# A minibinder against a DUF6879 domain-containing protein

The target, a DUF6879 domain-containing protein from Actinomycetes, or possibly one domain of it: MELISVARRAELIGNARSVLKLELRDHYAVDRELFAAWQVGSTDALGRAAAASRDRVAARVAGGMSLRRVKVVSEPLSEYQRFAFDYSAHAVAAGEDIRWLPRRLTSTVLLPGNDFFVLDDELVIFNVLDGEDNRAEQQLHRDAGTVKLCRSAFDVAWAVAVPHQAYSAP

The starting minibinder, of 72 residues: GKLEILKIYAKDLKNGEILIAEAMEYESSDGDIDLVVDFYIFKDGKLELVDGEYPFESFEQAEELFEEYAKK

The predicted pose of the binder on its target:
Amino acid sequence: MELISVARRAELIGNARSVLKLELRDHYAVDRELFAAWQVGSTDALGRAAAASRDRVAARVAGGMSLRRVKVVSEPLSEYQRFAFDYSAHAVAAGEDIRWLPRRLTSTVLLPGNDFFVLDDELVIFNVLDGEDNRAEQQLHRDAGTVKLCRSAFDVAWAVAVPHQAYSAP
Amino acid sequence: GKLEILKIYAKDLKNGEILIAEAMEYESSDGDIDLVVDFYIFKDGKLELVDGEYPFESFEQAEELFEEYAKK
């Protein structure tokens, strides 16, 4: 296991052909400013951020990258996850495959304790948060055991998760 | 969210408020890094975010964004 920077994580993600992401939290501090803008109905900053993210996703998909994401959420959605659902539309439109997994359906699903990426079935990056949902550390794992564990967890979650276009966001 | 503030621009406004712009590295929810300018007003001991997510490619461009915003 190796601790890596955000810059190194961004490099590894950008070089991957297959990116799987599992998200476990009902709130993330990283989006604090965008979430606040959404809460007050400020559309200009949200639109600029969405356009940048949409263009990046579209370019990656056009270049052949496969992007799949499962968002494990509690229902009814937290206000943060309501924002995240609205905001996710741009990535879905650009070709990211996002599915939503209600936490009530995970009681017997074995999931790792932290959010993660699986890159090319070769690498796992865990995104560890602190007690206030701020980014704390990024852990790179290259061992086949961790990769298999996370890939299996992702596959189970993916099979039961609801595609974004079909999710009612209760 | 903010990763690193790279440069700060500030101007006193006629009403006693201070316009502040931060040109910074911003972590996206996708795990990527964007270069953006955010704008704040400092008033009554409080810093309030009033606009943001303006992309920039150079500090010259970031300064131009600040100067243009300050004219509003």

The site combines charged and nonpolar surfaces. In the starting design, acidic binder side chains pair with the target's Arg9, Arg48, Arg56, Arg60, Arg69 and Arg135. The binder's strands also rest on two nonpolar patches of the target, one around Val6, Ala7 and Val30, the other around Leu34, Ala45 and Ala49.

Every structure and binding outcome described here is computed rather than measured. Each variant is made from the running best, initially the starting design, and compared with it.

## The strands facing the target's helices

The first variant combines D32E and I33W. Binder Asp32 forms salt bridges with target Arg56 and Arg60, while Ile33 rests on target Val6 and Ala7. According to the structural model, the pair greatly decreases binding. The variant has no reliable placement on the target. Tryptophan may be too bulky, or the longer acid may misalign the salt bridges, but the two effects cannot be separated.

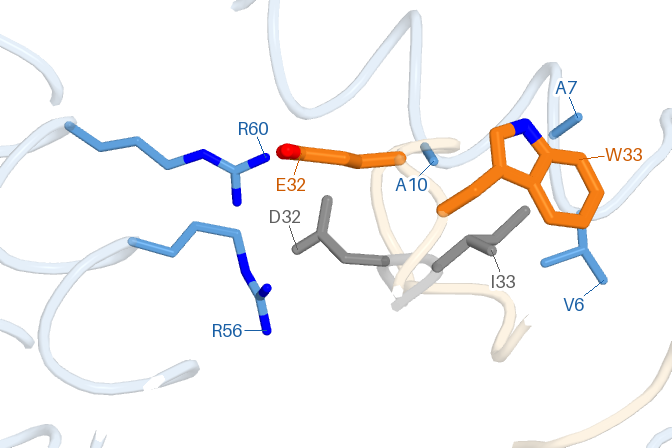
D32E and I33W, laid onto the earlier design's pose near target Val6, Ala7, Arg56 and Arg60, with old side chains gray, new ones orange and target residues blue. The close-ups each come from a single predicted structure, whose polar contacts are dashed; the description keeps to bonds found in a majority of the models.

Y26F and E27F alter the binder's second strand. Tyr26 hydrogen-bonds to target Glu33, and Glu27 lies against target Val6 and Val30 while pairing with Arg9 and Arg135. The bottom line is much poorer predicted binding. No dependable complex emerges. Both replacements remove polar groups that engaged the target, and either could contribute.

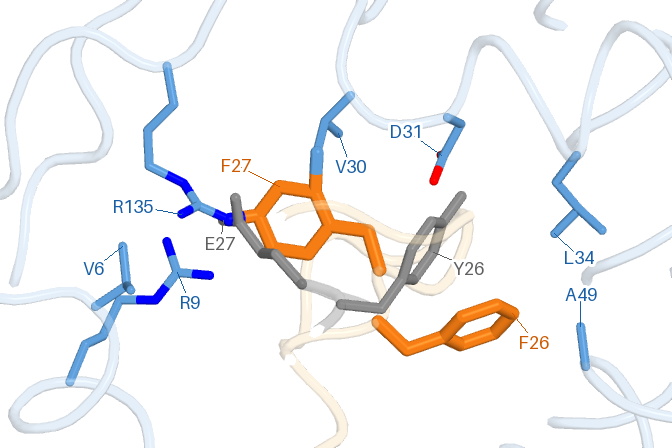
Y26F and E27F with target Val6, Arg9, Val30, Leu34 and Arg135.

G52A adds a methyl group in the fourth strand, where the backbone of binder Gly52 hydrogen-bonds to target Arg48. Introducing it decreases the computed affinity, and the starting design remains the running best. The binding geometry becomes uncertain. Possibly the methyl lacks room, or the backbone needs a conformation that glycine adopts more easily.

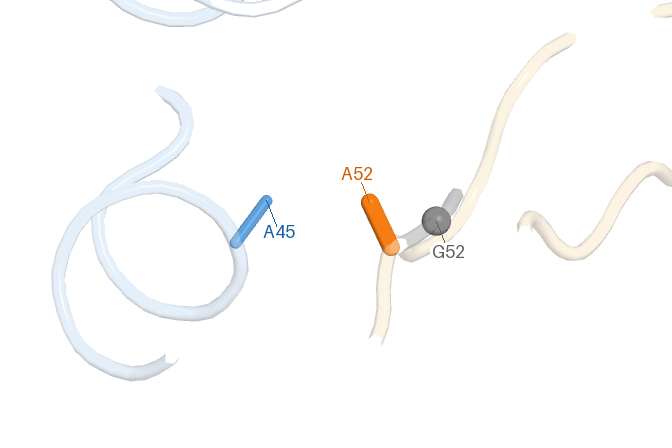
G52A beside target Ala45.

## The region around target Lys21 and Val6

G31D places an acid in the third strand, where binder Gly31 only grazes target Val6, Arg9, Ala10 and Ile13. The model indicates improved binding, and this variant becomes the running best. The new aspartate forms salt bridges with target Lys21 and Arg69 and lies against Phe117. Nearby, binder Ser29 gives up its backbone hydrogen bond to Lys21 and meets target Tyr87, while binder Asp30 gains packing against target Ser53 and Val57. The likely benefit is a short carboxylate reaching positive charges that glycine leaves unused.

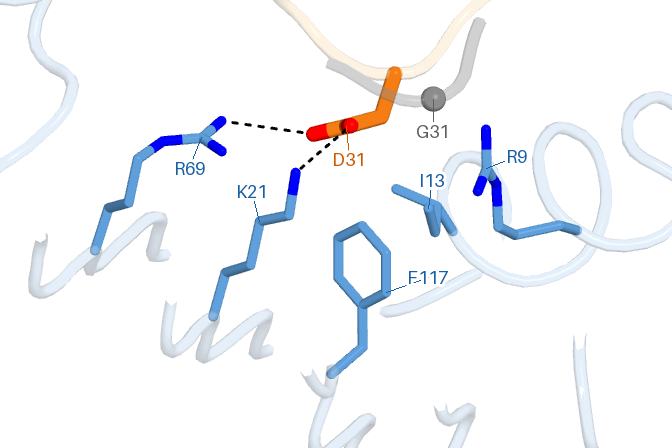
G31D among target Arg9, Ile13, Lys21, Arg69 and Phe117.

The next variant pairs Y26V with I33M. In the running best, binder Tyr26 leans on target Leu34, and Ile33 on target Val6 and Ala7. According to the structural model, binding is essentially unaffected, and neither replacement is kept. Met33 preserves the contacts of isoleucine, whereas Val26 finds no consistent partner. This suggests that the tyrosine ring is dispensable and that a flexible nonpolar chain can serve at position 33.

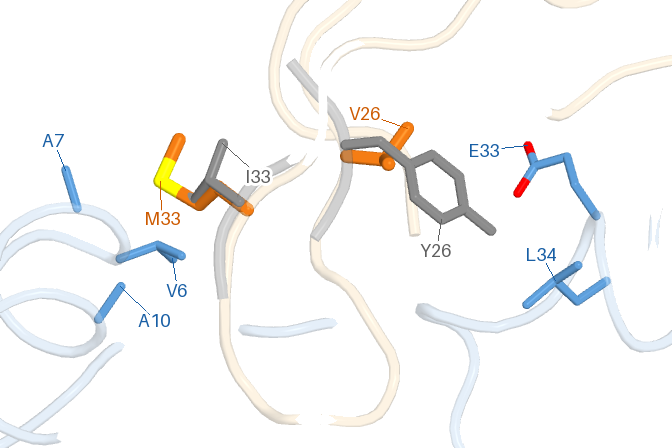
Y26V and I33M with target Val6, Ala7, Glu33 and Leu34.

L3K and D31S replace binder Leu3, which touches target Val6, and binder Asp31, which engages target Lys21, Arg69 and Phe117. The predicted result is far poorer binding. The model cannot settle on a bound arrangement. Serine cannot form the salt bridges, and lysine brings a charge to a nonpolar contact, so both are plausible causes.

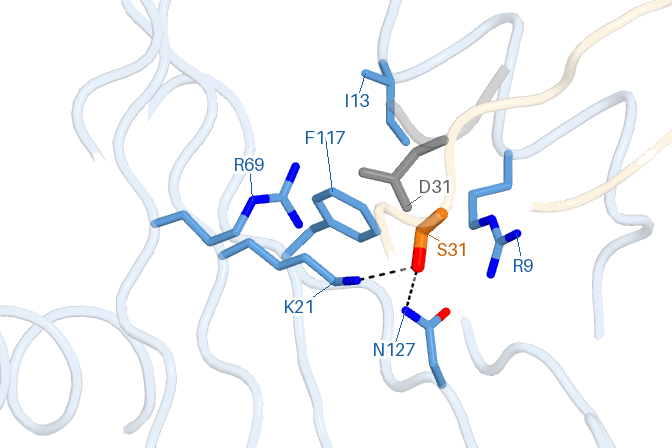
D31S with target Lys21, Arg69, Phe117 and Asn127.

## The binder's second strand

E27A shortens binder Glu27, which now contacts target Val6 and pairs with Arg9 and Arg135. Introducing it sharply decreases the predicted affinity. No trustworthy pose is available to inspect. Alanine gives up both the charge and most of the side chain, and this variant alone cannot show which matters.

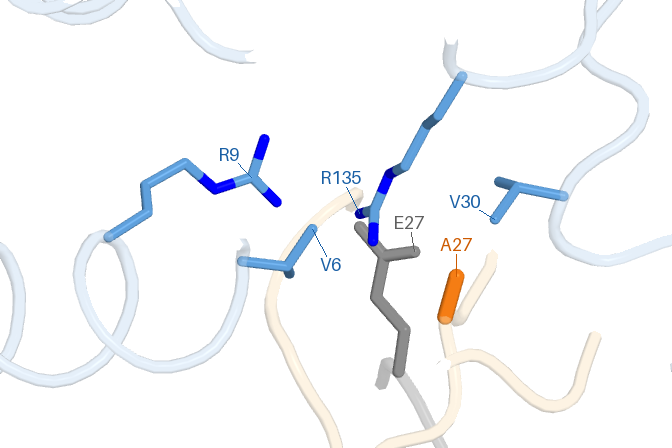
E27A with target Val6, Arg9, Val30 and Arg135.

E27W puts a large aromatic group in place of the same glutamate, beside target Val6, Arg9 and Arg135. The model reports severely impaired binding. Again the binder's placement is unresolved. Since extra bulk fares as badly as truncation, the position may require either a charge or a particular size.

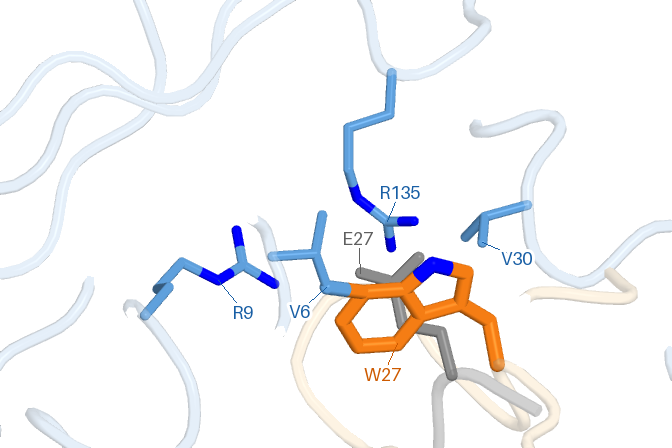
E27W beside target Val6, Arg9, Val30 and Arg135.

Y26R exchanges the binder tyrosine resting on target Leu34 for a long, positively charged side chain. According to the structural model, binding stays about the same, and the running best is unchanged. Arg26 merely brushes target Glu33, without a steady salt bridge, and binder Asp30 loses interactions with target Ser53, Val57 and Arg60. Having an opposite charge nearby is apparently not enough for a net gain.

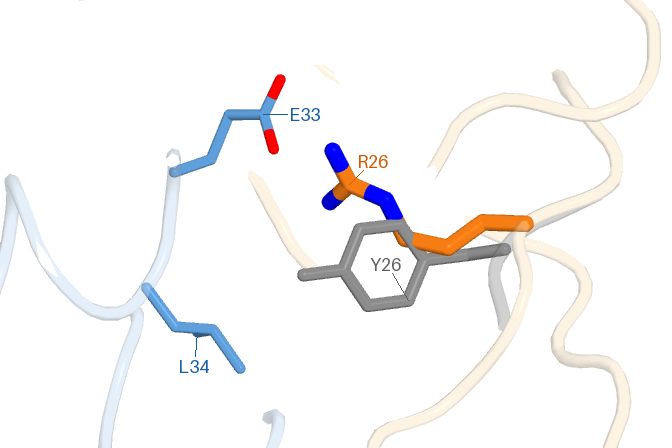
Y26R near target Glu33 and Leu34.

E27L substitutes a medium-sized hydrocarbon chain for the binder glutamate that meets target Val6, Arg9 and Arg135. On balance, predicted binding is little affected, and Glu27 stays. Leu27 keeps the Val6 contact without the salt bridges, while elsewhere binder Asp51 comes close to the like charge of target Asp44. Set beside alanine and tryptophan, leucine suggests that size and shape count for more here than charge.

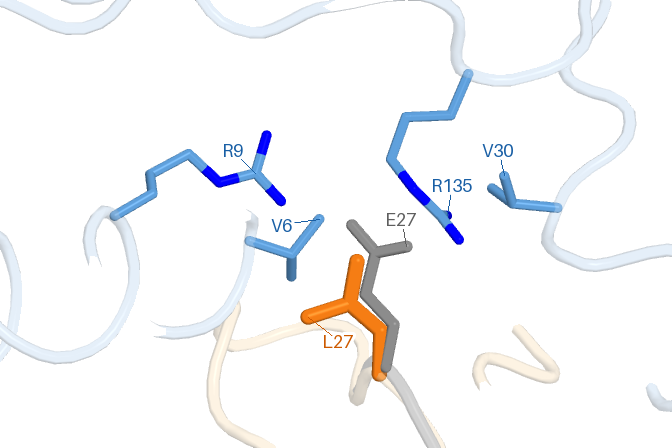
E27L among target Val6, Arg9, Val30 and Arg135.

## The surface around target Glu33 and Leu34

E53F changes a fourth-strand residue, binder Glu53, which lies on target Leu34, Ala45 and Ala49. Introducing phenylalanine increases the computed affinity, making this variant the running best. Phe53 retains those contacts and also reaches target Glu33, although binder Asp30 loses a backbone hydrogen bond to target Arg60. The ring probably suits this largely nonpolar patch better than a carboxylate, which is costly to withdraw from water without a partner.

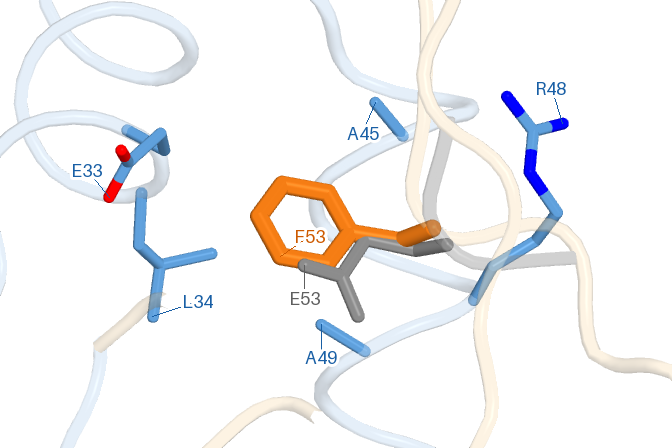
E53F with target Glu33, Leu34, Ala45, Arg48 and Ala49.

L13I and Y26L come together. Binder Leu13 has no lasting contact with the target, and Tyr26 now rests against target Glu33. The model gives improved binding, and both replacements are carried forward. Ile13 likewise makes no regular contact, and Leu26 still meets Glu33. The backbone of binder Gly1 gains a hydrogen bond to that glutamate, and binder Glu27 adds packing against target Val30 and Arg135. Binder Ser28 and Ser29 lose contacts with target Arg56, Ser53 and Tyr87. A small reseating of the binder may explain the gain, which cannot be assigned to either replacement alone.

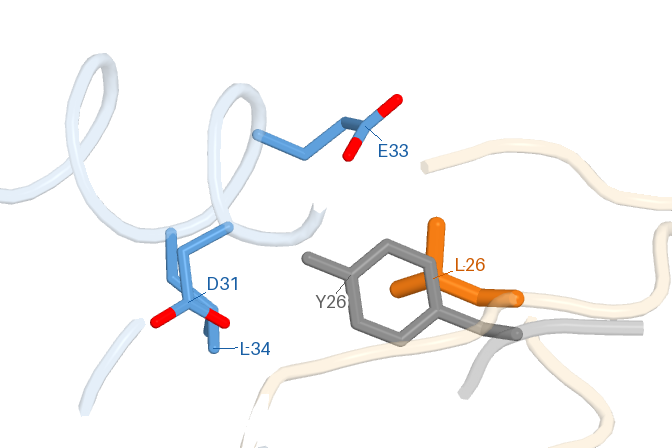
Y26L beside target Asp31, Glu33 and Leu34.

S28A removes the hydroxyl of binder Ser28, which lightly contacts target Val30, Asp31 and Leu34. According to the structural model, binding decreases greatly. Ala28 skims target Val30 and Arg56. Binder Gly1 and Leu26 lose their hold on target Glu33, and binder Ser29 loses a backbone hydrogen bond to target Asp31. The serine's own contacts do not explain so large an effect; it may help shape the adjoining loop.

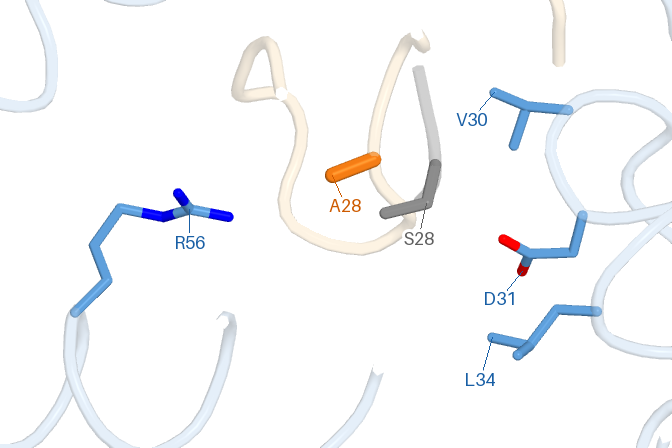
S28A with target Val30, Asp31, Leu34 and Arg56.

F53Y adds a hydroxyl to the binder ring covering target Glu33, Leu34, Ala45 and Ala49. The net prediction is roughly unchanged binding, so Phe53 is retained. Tyr53 keeps the nonpolar contacts and trades Glu33 for packing and a backbone hydrogen bond with target Arg48. Binder Gly1 and Leu26 also part from Glu33, so gains and losses may cancel.

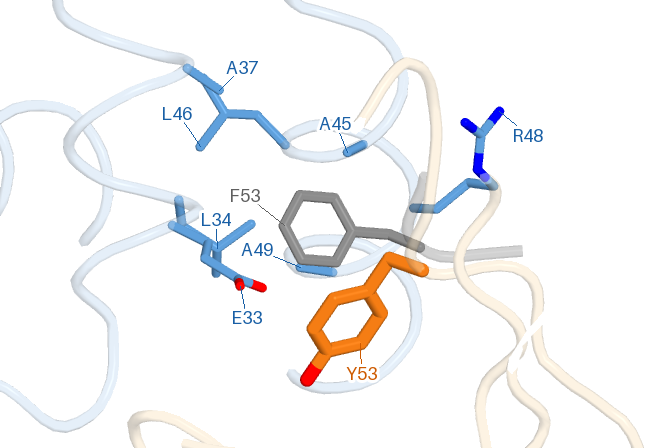
F53Y with target Glu33, Leu34, Ala45, Arg48 and Ala49.

## The basic residues facing binder positions 31 and 27

D31Y replaces the binder aspartate that pairs with target Lys21 and Arg69, touches Phe117 and sits near the like charge of Glu23. Introducing tyrosine greatly decreases the modelled affinity. Tyr31 lies against target Ile13, Lys21 and Phe117 and hydrogen-bonds to Lys21 and Arg69, while binder Gly1 and Leu26 lose their contacts with target Glu33. Neutral hydrogen bonds and extra packing seem a poor exchange for salt bridges, and the ring may also shift the binder.

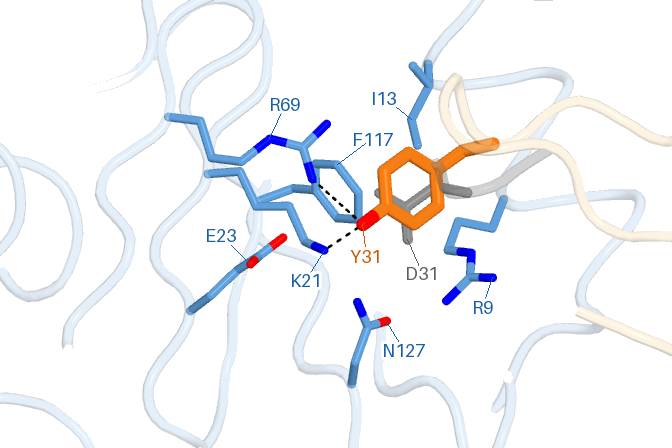
D31Y among target Ile13, Lys21, Glu23, Arg69 and Phe117.

E27Y places a phenol ring where binder Glu27 fits against target Val6, Val30 and Arg135 and forms salt bridges with Arg9 and Arg135. The model indicates strongly impaired binding. Of these partners, Tyr27 keeps only Val30, and binder Leu26 separates from target Glu33. Because uncharged leucine is tolerated in an earlier variant, poor fit of the ring is a likelier cause than loss of charge alone.

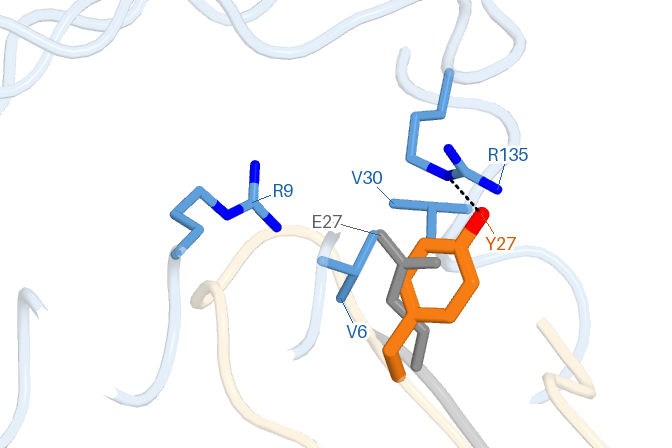
E27Y near target Val6, Arg9, Val30 and Arg135.

## The whole interface

The best design overall carries L13I, Y26L, G31D and E53F, and is predicted to bind far better than the starting design, with a confidently modelled interface.

Its sequence: GKLEILKIYAKDIKNGEILIAEAMELESSDDDIDLVVDFYIFKDGKLELVDGFYPFESFEQAEELFEEYAKK

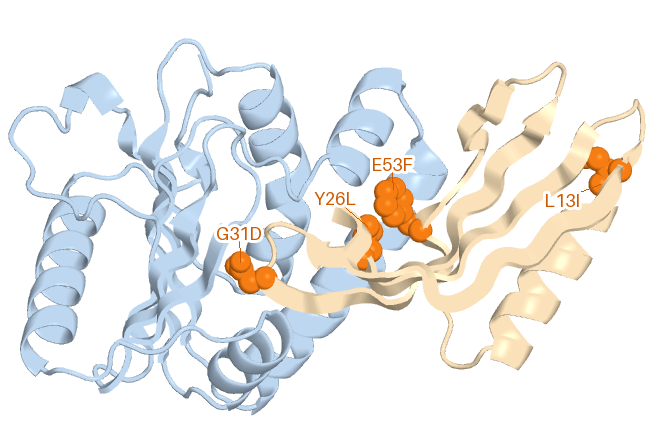
The final complex, with the target pale blue, the binder pale orange and the side chains that differ from the start as orange spheres.

The predictions favor a binder that offers acids to the target's basic residues and nonpolar side chains to its hydrophobic patches. The clearest preferences are aspartate at binder position 31, facing target Lys21 and Arg69, and phenylalanine or tyrosine at 53, over target Leu34, Ala45 and Ala49. Position 27 favors a medium-sized side chain that reaches target Val6, whether glutamate or leucine. Position 26 is more permissive, with leucine favored in the company of Ile13.

In the modelled complex, binder Asp30, Asp32 and Asp34 gather around target Arg56, binder Asp51, Gly52 and Tyr54 engage target Arg48, and binder Leu3 and Ile33 cover target Val6. The predictions favor keeping Ser28 and Gly52 over alanine, and avoiding alanine or large aromatic rings at 27 and tyrosine at 31. Lysine at 3, serine at 31, glutamate at 32 and tryptophan at 33 are also suspect, though each appears only in a paired replacement.